# Designing a minibinder against a Mesorhizobium response regulator

The target is a response regulator from Mesorhizobium.

Target sequence: MKHVLVIDDDAAMRRLIAEYLTMHALKVTAVHDSKQFDYVLSRELVDLVVIDLNLGREDGLAIVRNLATKSDVPIIVISGDRLDEAEKVVALELGATDFIPKPFGMREFLARIRVALRQRISSPRTREQRSFR

Starting binder: NNDFEDILEKFFKIIQKEAKKKKKKKNGKEENEPPFTIYYKKNKIKFRFAYDDGDVTFVYDPNKNTFQYTYERRKQ

Co-folded model of the target and the binder:
Amino acid sequence: MKHVLVIDDDAAMRRLIAEYLTMHALKVTAVHDSKQFDYVLSRELVDLVVIDLNLGREDGLAIVRNLATKSDVPIIVISGDRLDEAEKVVALELGATDFIPKPFGMREFLARIRVALRQRISSPRTREQRSFR
Amino acid sequence: NNDFEDILEKFFKIIQKEAKKKKKKKNGKEENEPPFTIYYKKNKIKFRFAYDDGDVTFVYDPNKNTFQYTYERRKQ
Repeated sequence: MKHVLVIDDDAAMRRLIAEYLTMHALKVTAVHDSKQFDYVLSRELVDLVVIDLNLGREDGLAIVRNLATKSDVPIIVISGDRLDEAEKVVALELGATDFIPKPFGMREFLARIRVALRQRISSPRTREQRSFR
Repeated sequence: NNDFEDILEKFFKIIQKEAKKKKKKKNGKEENEPPFTIYYKKNKIKFRFAYDDGDVTFVYDPNKNTFQYTYERRKQ
């Protein structure tokens, strides 16, 4: 069972994502700040991370940067309350796998998660191609 | 109506109540919802909440319409 870790300081958003993804056979851990985020990553296997850039006082892009330098885990970024082209570009350049502006449909969100999960770990080609980096 | 959605709503209401209680006791500071994990396993729904002093796990069995509750104290 694939495990998705979600960080968002909006409780309604955490619950909506957790509810929807769990209904579609995903294990979901939801946290509200970087301290909890780091704690979960240190103790559990996580197959994909969802980072909401709107984390109140915390910098969501710093979380993307820090994780991308340490891990090949897929990172899906969701925007804050406003679409910002510069934010999208920076998130992708820092190592985000995908960027999804709000508002987004849950079907599209799930589809993008499934694509990112398929392309990382379960591919024998990806494992054998590690030597080409 | 889906039993799964109703159960999730009940558990999220429980989490919210406990977070509000802790917020009040600590002058409304620092104590938000604990990290939570939700998943299916063997046709049962598991909800785990990671409090500072331990994990609380609820297991719902949809075939029996029953809940089990466990608490596992965190060492250290």

Every structure and change in binding described here is computed rather than measured.

## The first strand and its neighbors

Trial 1 makes F36→L + R48→K, and the variant is predicted to underperform the starting design. On the binder's first strand, F36 rests against target R14, A18 and A30, with a backbone hydrogen bond to A30. On the second strand, R48 forms a salt bridge with target E44. The variant cannot be placed reliably. Lysine keeps the positive charge, so the lost ring is the likelier cause, though the pair cannot be separated. The start remains the running best.

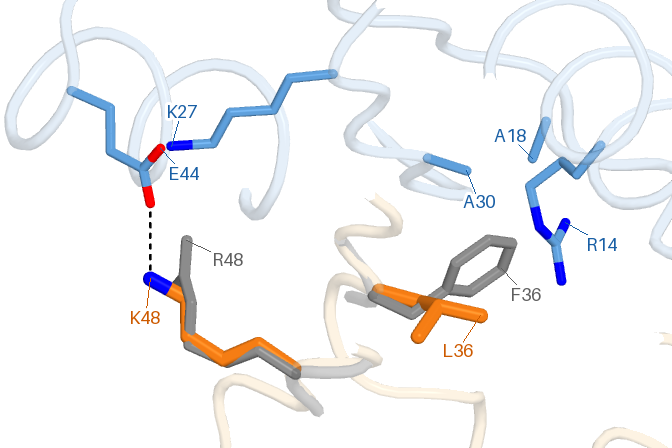
F36→L + R48→K near target R14, A18, K27, A30 and E44, with old side chains gray, new ones orange and target residues blue. Dashes in these pictures mark polar contacts in a single prediction; some don't hold up in repeat predictions, and the text doesn't count them.

In trial 2, the predicted effect of Q16→D + P35→F is an improvement in binding. Binder Q16, in the first helix, only grazes target R15, whereas aspartate forms a salt bridge with it. On the strand, P35 touches target V31 and Q36, and phenylalanine extends that reach to T29, Y39 and V40. A broad ring plausibly suits this largely nonpolar patch, but either mutation could supply the gain. Both carry forward.

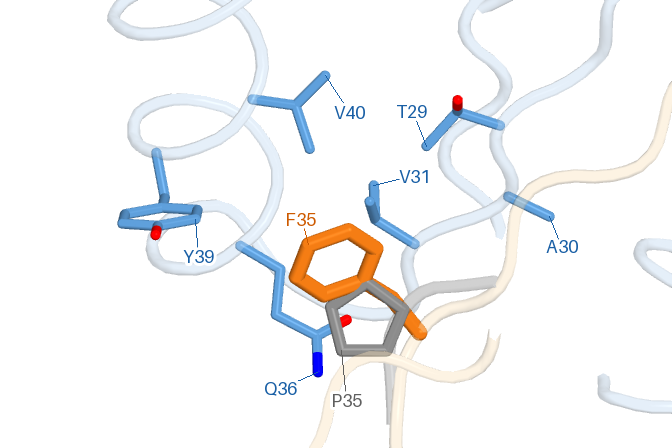
P35→F among target T29, A30, V31, Q36, Y39 and V40.

With F12→Y + K29→E + F36→G in trial 3, the binder is expected to bind far less tightly. Its helix residue F12 had leaned on target R15, while K29, in a loop, had no lasting contact. No dependable complex emerges. Glycine removes the side chain at 36 and tends to loosen a strand, making it the natural suspect.

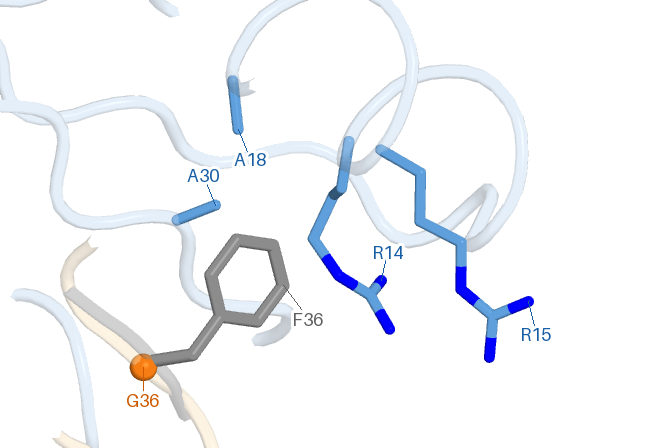
F36→G beside target R14, R15, A18 and A30.

## The loop and the strand it leads into

Once trial 4 introduces E30→D + E33→K, the binder is predicted to hold the target about as before. Loop position 30 makes no persistent contact either way. Binder E33 has a salt bridge with target R14; lysine gives that up, lies against target H32 and keeps a backbone hydrogen bond to Q36. Tolerating a charge reversal suggests that the bridge is dispensable. The running best stays.

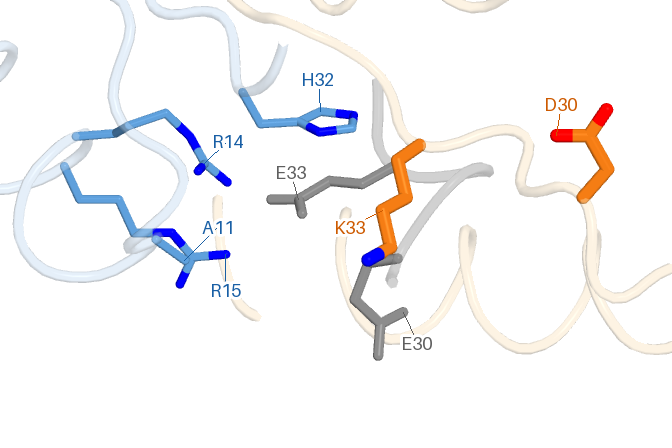
E30→D + E33→K with target A11, R14, R15 and H32.

In trial 5, the modelled interaction of E33→W + I38→L roughly keeps the strength of the running best. W33 trades the salt bridge for a backbone hydrogen bond with target R14. Binder I38 sits against target T22 and pairs backbones with V28. Leucine keeps both, adding contact with A18 and a backbone hydrogen bond to T22. The extra contacts bring no net benefit, and neither mutation is kept.

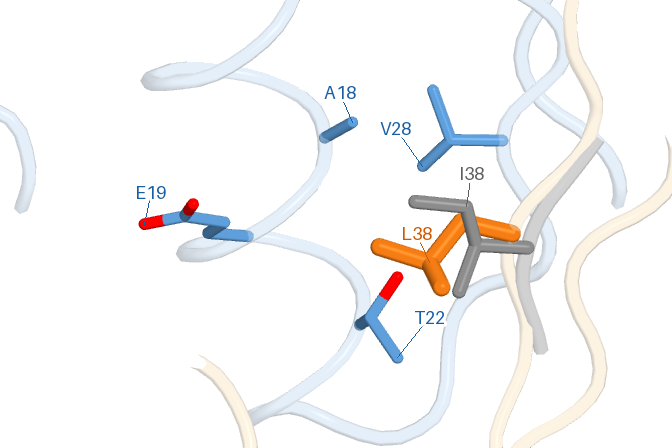
I38→L beside target A18, E19, T22 and V28.

The computed verdict on trial 6, I38→W + R48→H, is greatly reduced binding. W38 spreads over target A18, E19 and T22, but binder F4 loses T22 and binder R74 loses its hydrogen bond to target Y39. H48 no longer bridges to target E44. The bulky ring may displace its neighbors, or the missing salt bridge may be the cost.

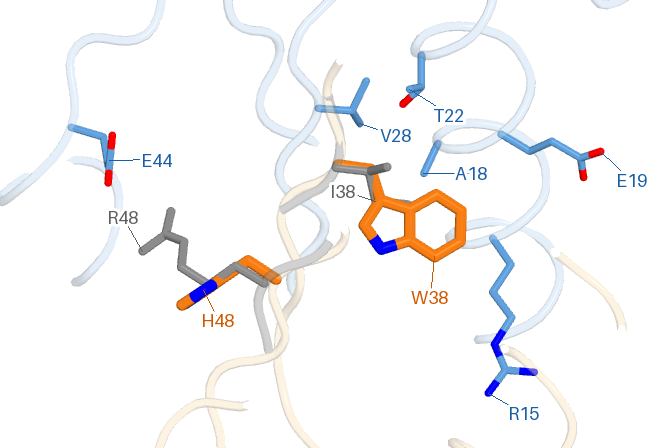
I38→W + R48→H with target R15, A18, E19, T22, V28 and E44.

Trial 7's I38→E + Y40→V is predicted to fall far short of the running best. Binder Y40 had only brushed target M1 and T22, while I38 supplied a nonpolar contact with T22. The variant finds no convincing position on the target. Glutamate would probably be costly to shield from water here, especially near target E19.

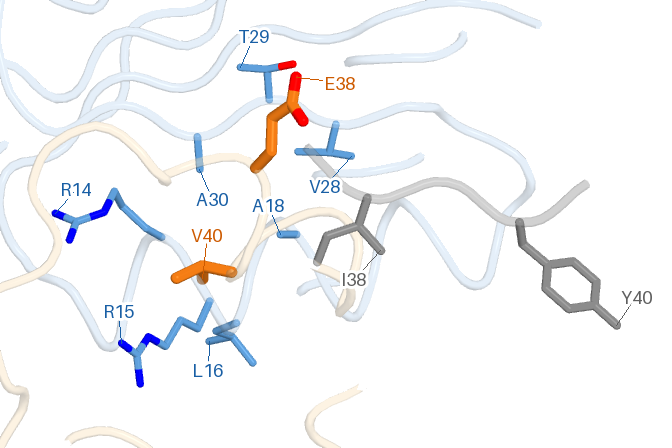
I38→E + Y40→V overlaid on the earlier pose, with target R14, R15, L16, A18, V28, T29 and A30.

## Where helix and strand meet the target

The predicted effect of E9→Y + F12→Y + T37→F in trial 8 is a large reduction in binding. Binder E9 had no regular contact, F12 touched target R15, and T37 lay against target K27 and T29, hydrogen bonding to the latter. The new arrangement is too uncertain to read. Phenylalanine cannot replace threonine's hydroxyl, which may matter, but F12→Y also featured in trial 3's loss.

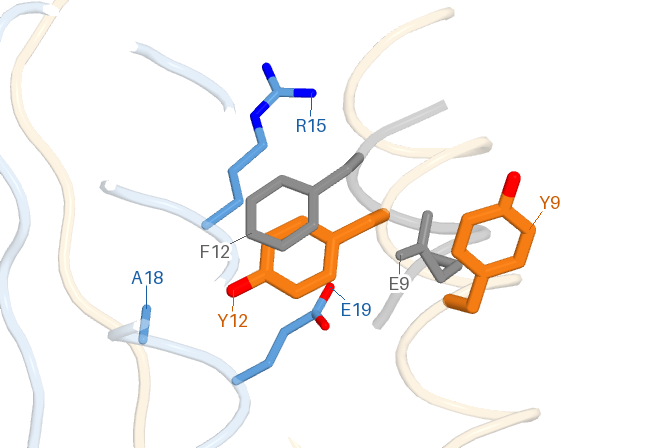
E9→Y and F12→Y overlaid on the earlier pose, near target R15, A18 and E19.

With F4→N + F35→M + I38→M in trial 9, the binder is expected to bind less tightly. Helix residue F4 covers target T22 and M23, whereas asparagine just skims M23. M35 keeps most of the old ring's patch but misses target T29. M38 adds target A18 and E19, plus a backbone hydrogen bond to T22. Losing two aromatic rings may outweigh those additions.

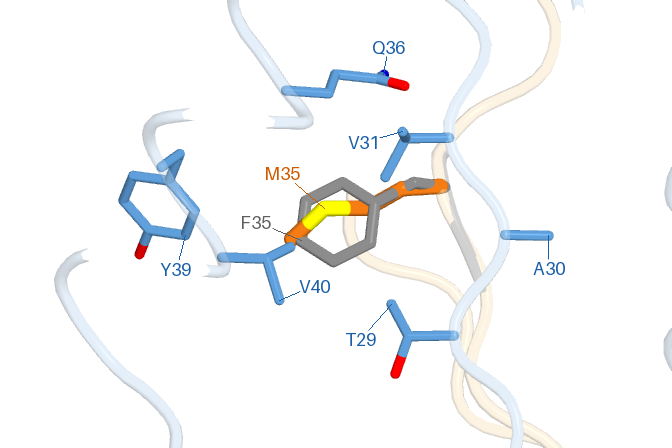
F35→M among target T29, A30, V31, Q36, Y39 and V40.

Once trial 10 applies E5→Q + F35→L + F36→V, the binder is predicted to grip far more loosely. Binder E5 had touched target M23, and the neighboring phenylalanines had covered the patches around target V31 and A18. No credible bound structure results. Leucine and valine are both hydrophobic, which suggests that size and shape matter here too.

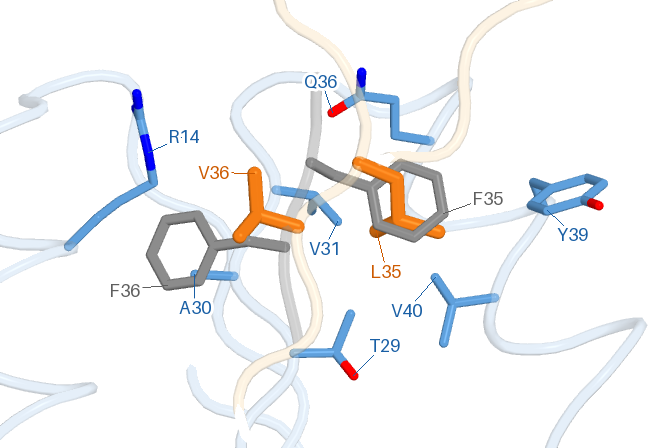
F35→L + F36→V with target R14, T29, A30, V31, Q36, Y39 and V40.

In trial 11, the modelled interaction of E33→Q + F35→M loses strength against the running best. Q33 replaces the salt bridge to target R14 with a hydrogen bond and picks up H32. M35 again fails to reach target T29. Since position 33 tolerated lysine and tryptophan, the missing ring at 35 is the more probable explanation.

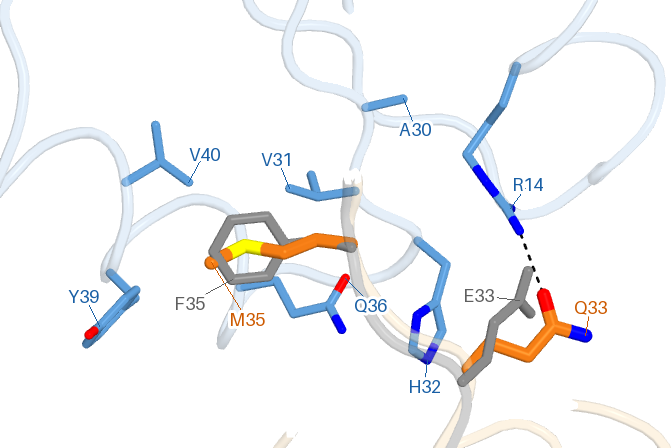
E33→Q + F35→M with target R14, A30, V31, H32, Q36, Y39 and V40.

For trial 12, F12→L + F36→L, the computed verdict is sharply reduced binding. Both binder rings had contacted target R15, with F36 also covering R14, A18 and A30. The variant has no trustworthy placement, as with every replacement of F36 so far. A flat ring may fit over the small alanines and along the arginine side chains better than leucine does.

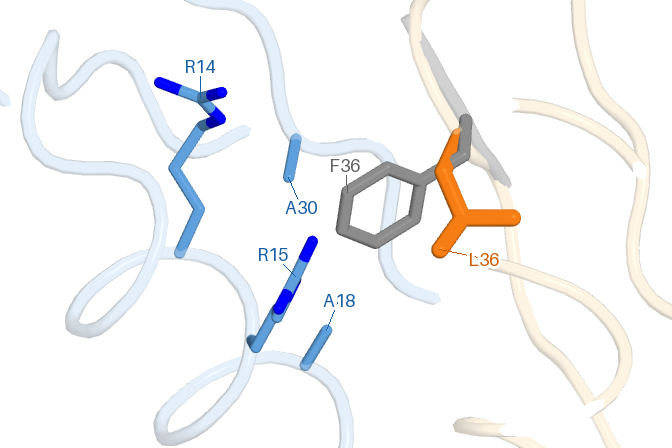
F36→L beside target R14, R15, A18 and A30.

Trial 13's I38→D + Y39→D is predicted to underperform the running best by a wide margin. The binder gives up I38's contact with target T22 and Y39's with target M1 and K27, and its position becomes unclear. Aspartate might seem a good partner for K27, but it offers little nonpolar surface and is a poor strand former.

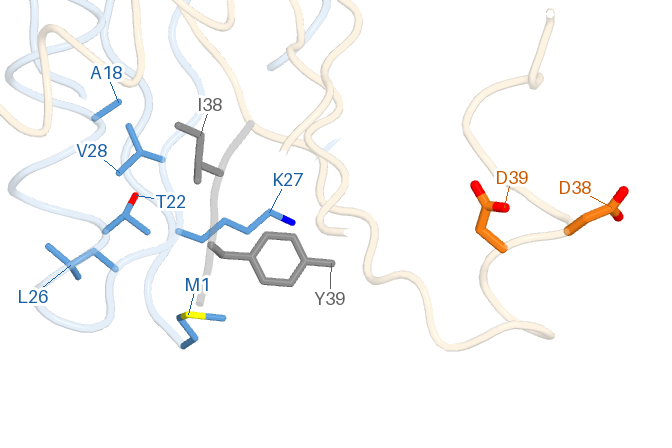
I38→D + Y39→D overlaid on the earlier pose, with target M1, A18, T22, L26, K27 and V28.

## The first helix and its surroundings

In trial 14, the predicted effect of F11→L + I15→Y is improved binding. Neither helix position makes sustained contact with the target before or after, and binder F36 even loses its touch on target R15. The contacts do not explain the gain, though a change in the binder's own packing might. Both mutations join the running best.

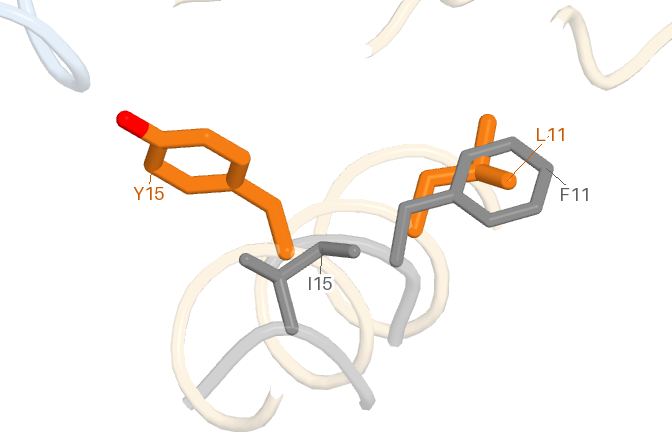
F11→L + I15→Y, with no target residue near enough to draw.

With K10→A + I38→M in trial 15, the binder is expected to bind less tightly. Helix position 10 stays clear of the target. M38 keeps the backbone pairing with target V28 and adds A18 and a backbone hydrogen bond to T22, but binder F4 loses T22. The two side chains may compete for that spot, although K10→A could also contribute. Neither mutation is kept.

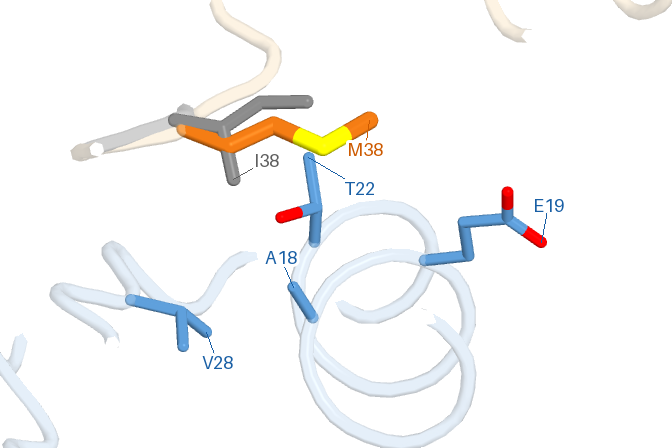
I38→M beside target A18, E19, T22 and V28.

Once trial 16 brings in F12→H + G54→I, the binder is predicted to hold on much more loosely. In the running best, F12 lies against target R15 and E19, and histidine keeps neither contact. Position 54, on the binder's third strand, is off the interface in both forms. The lost contacts may hurt, or isoleucine may strain the fold where glycine fitted.

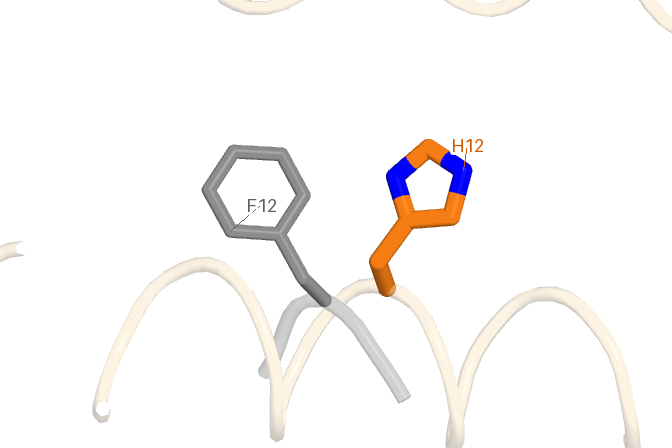
F12→H with the old binder overlaid on the new pose, and no target residue near enough to draw.

In trial 17, the modelled interaction of D3→T + F12→H + I38→M gains strength over the running best. T3 makes no lasting contact, and H12 again lets go of the target. This time binder F4 shifts from target T22 and M23 to R15 and E19, the residues F12 used to cover. M38 spans target A18, E19 and T22, and binder Y40 settles against T22.

F12→H and I38→M have both appeared in losing variants, so their value seems to depend on context. Perhaps F4 fills in for F12 while making room for methionine, though D3→T's share is unknown. All three carry forward.

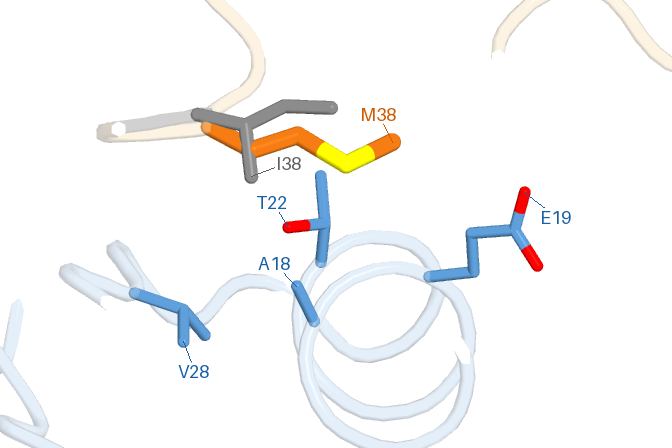
I38→M with target A18, E19, T22 and V28.

The computed verdict on trial 18, F4→K + D53→N, is much weaker binding. Lysine leaves target R15 and E19 for M23, while binder loop position 53 remains out of contact. Binder H12 reaches target R15 and D16 regains its salt bridge there, evidently without making up the loss. The ring at 4 probably matters, and a positive charge may sit poorly near R15. The running best stays.

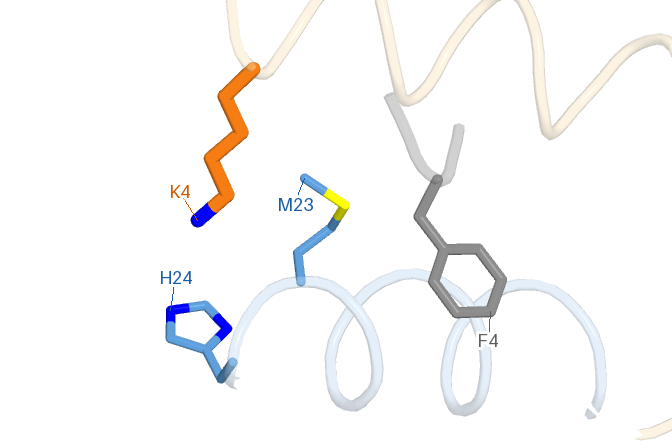
F4→K with the old binder overlaid on the new pose, near target M23 and H24.

## The assembled interface

The best design overall comes from trial 17 and carries D3→T + F11→L + F12→H + I15→Y + Q16→D + P35→F + I38→M. It is predicted to bind far better than the start, with a confidently modelled interface.

Final binder: NNTFEDILEKLHKIYDKEAKKKKKKKNGKEENEPFFTMYYKKNKIKFRFAYDDGDVTFVYDPNKNTFQYTYERRKQ

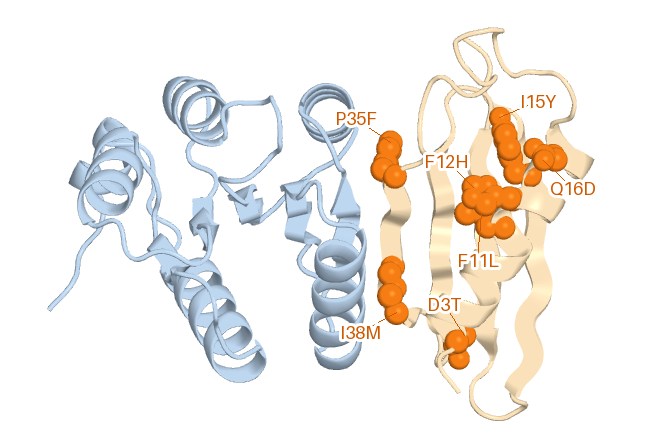
The final complex, with the target pale blue, the binder pale orange and side chains that differ from the start as orange spheres.

## What this target wants

Every trial combines mutations, so preferences at single positions are inferences. The predictions favor a binder strand that pairs its backbone with target V28 and A30 and presents two neighboring phenylalanines: F35 over target T29, V31, Q36, Y39 and V40, and F36 over R14, R15, A18 and A30.

Further along, the favored design keeps T37's hydroxyl for target T29 and Y39's ring against target M1 and K27. Position 38 suits a medium-sized nonpolar side chain near target T22, with methionine favored only in the final combination. The helix appears to need an aromatic ring against target R15 and E19, supplied first by F12 and later by F4. Binder R48's salt bridge to target E44 is worth keeping, while loop position 33 is tolerant.

The predictions argue against smaller side chains at 35 and 36, acids or tryptophan at 38, and asparagine or lysine at 4. They also caution against judging by contacts alone, since some variants add contacts without benefit and one improves through mutations away from the interface.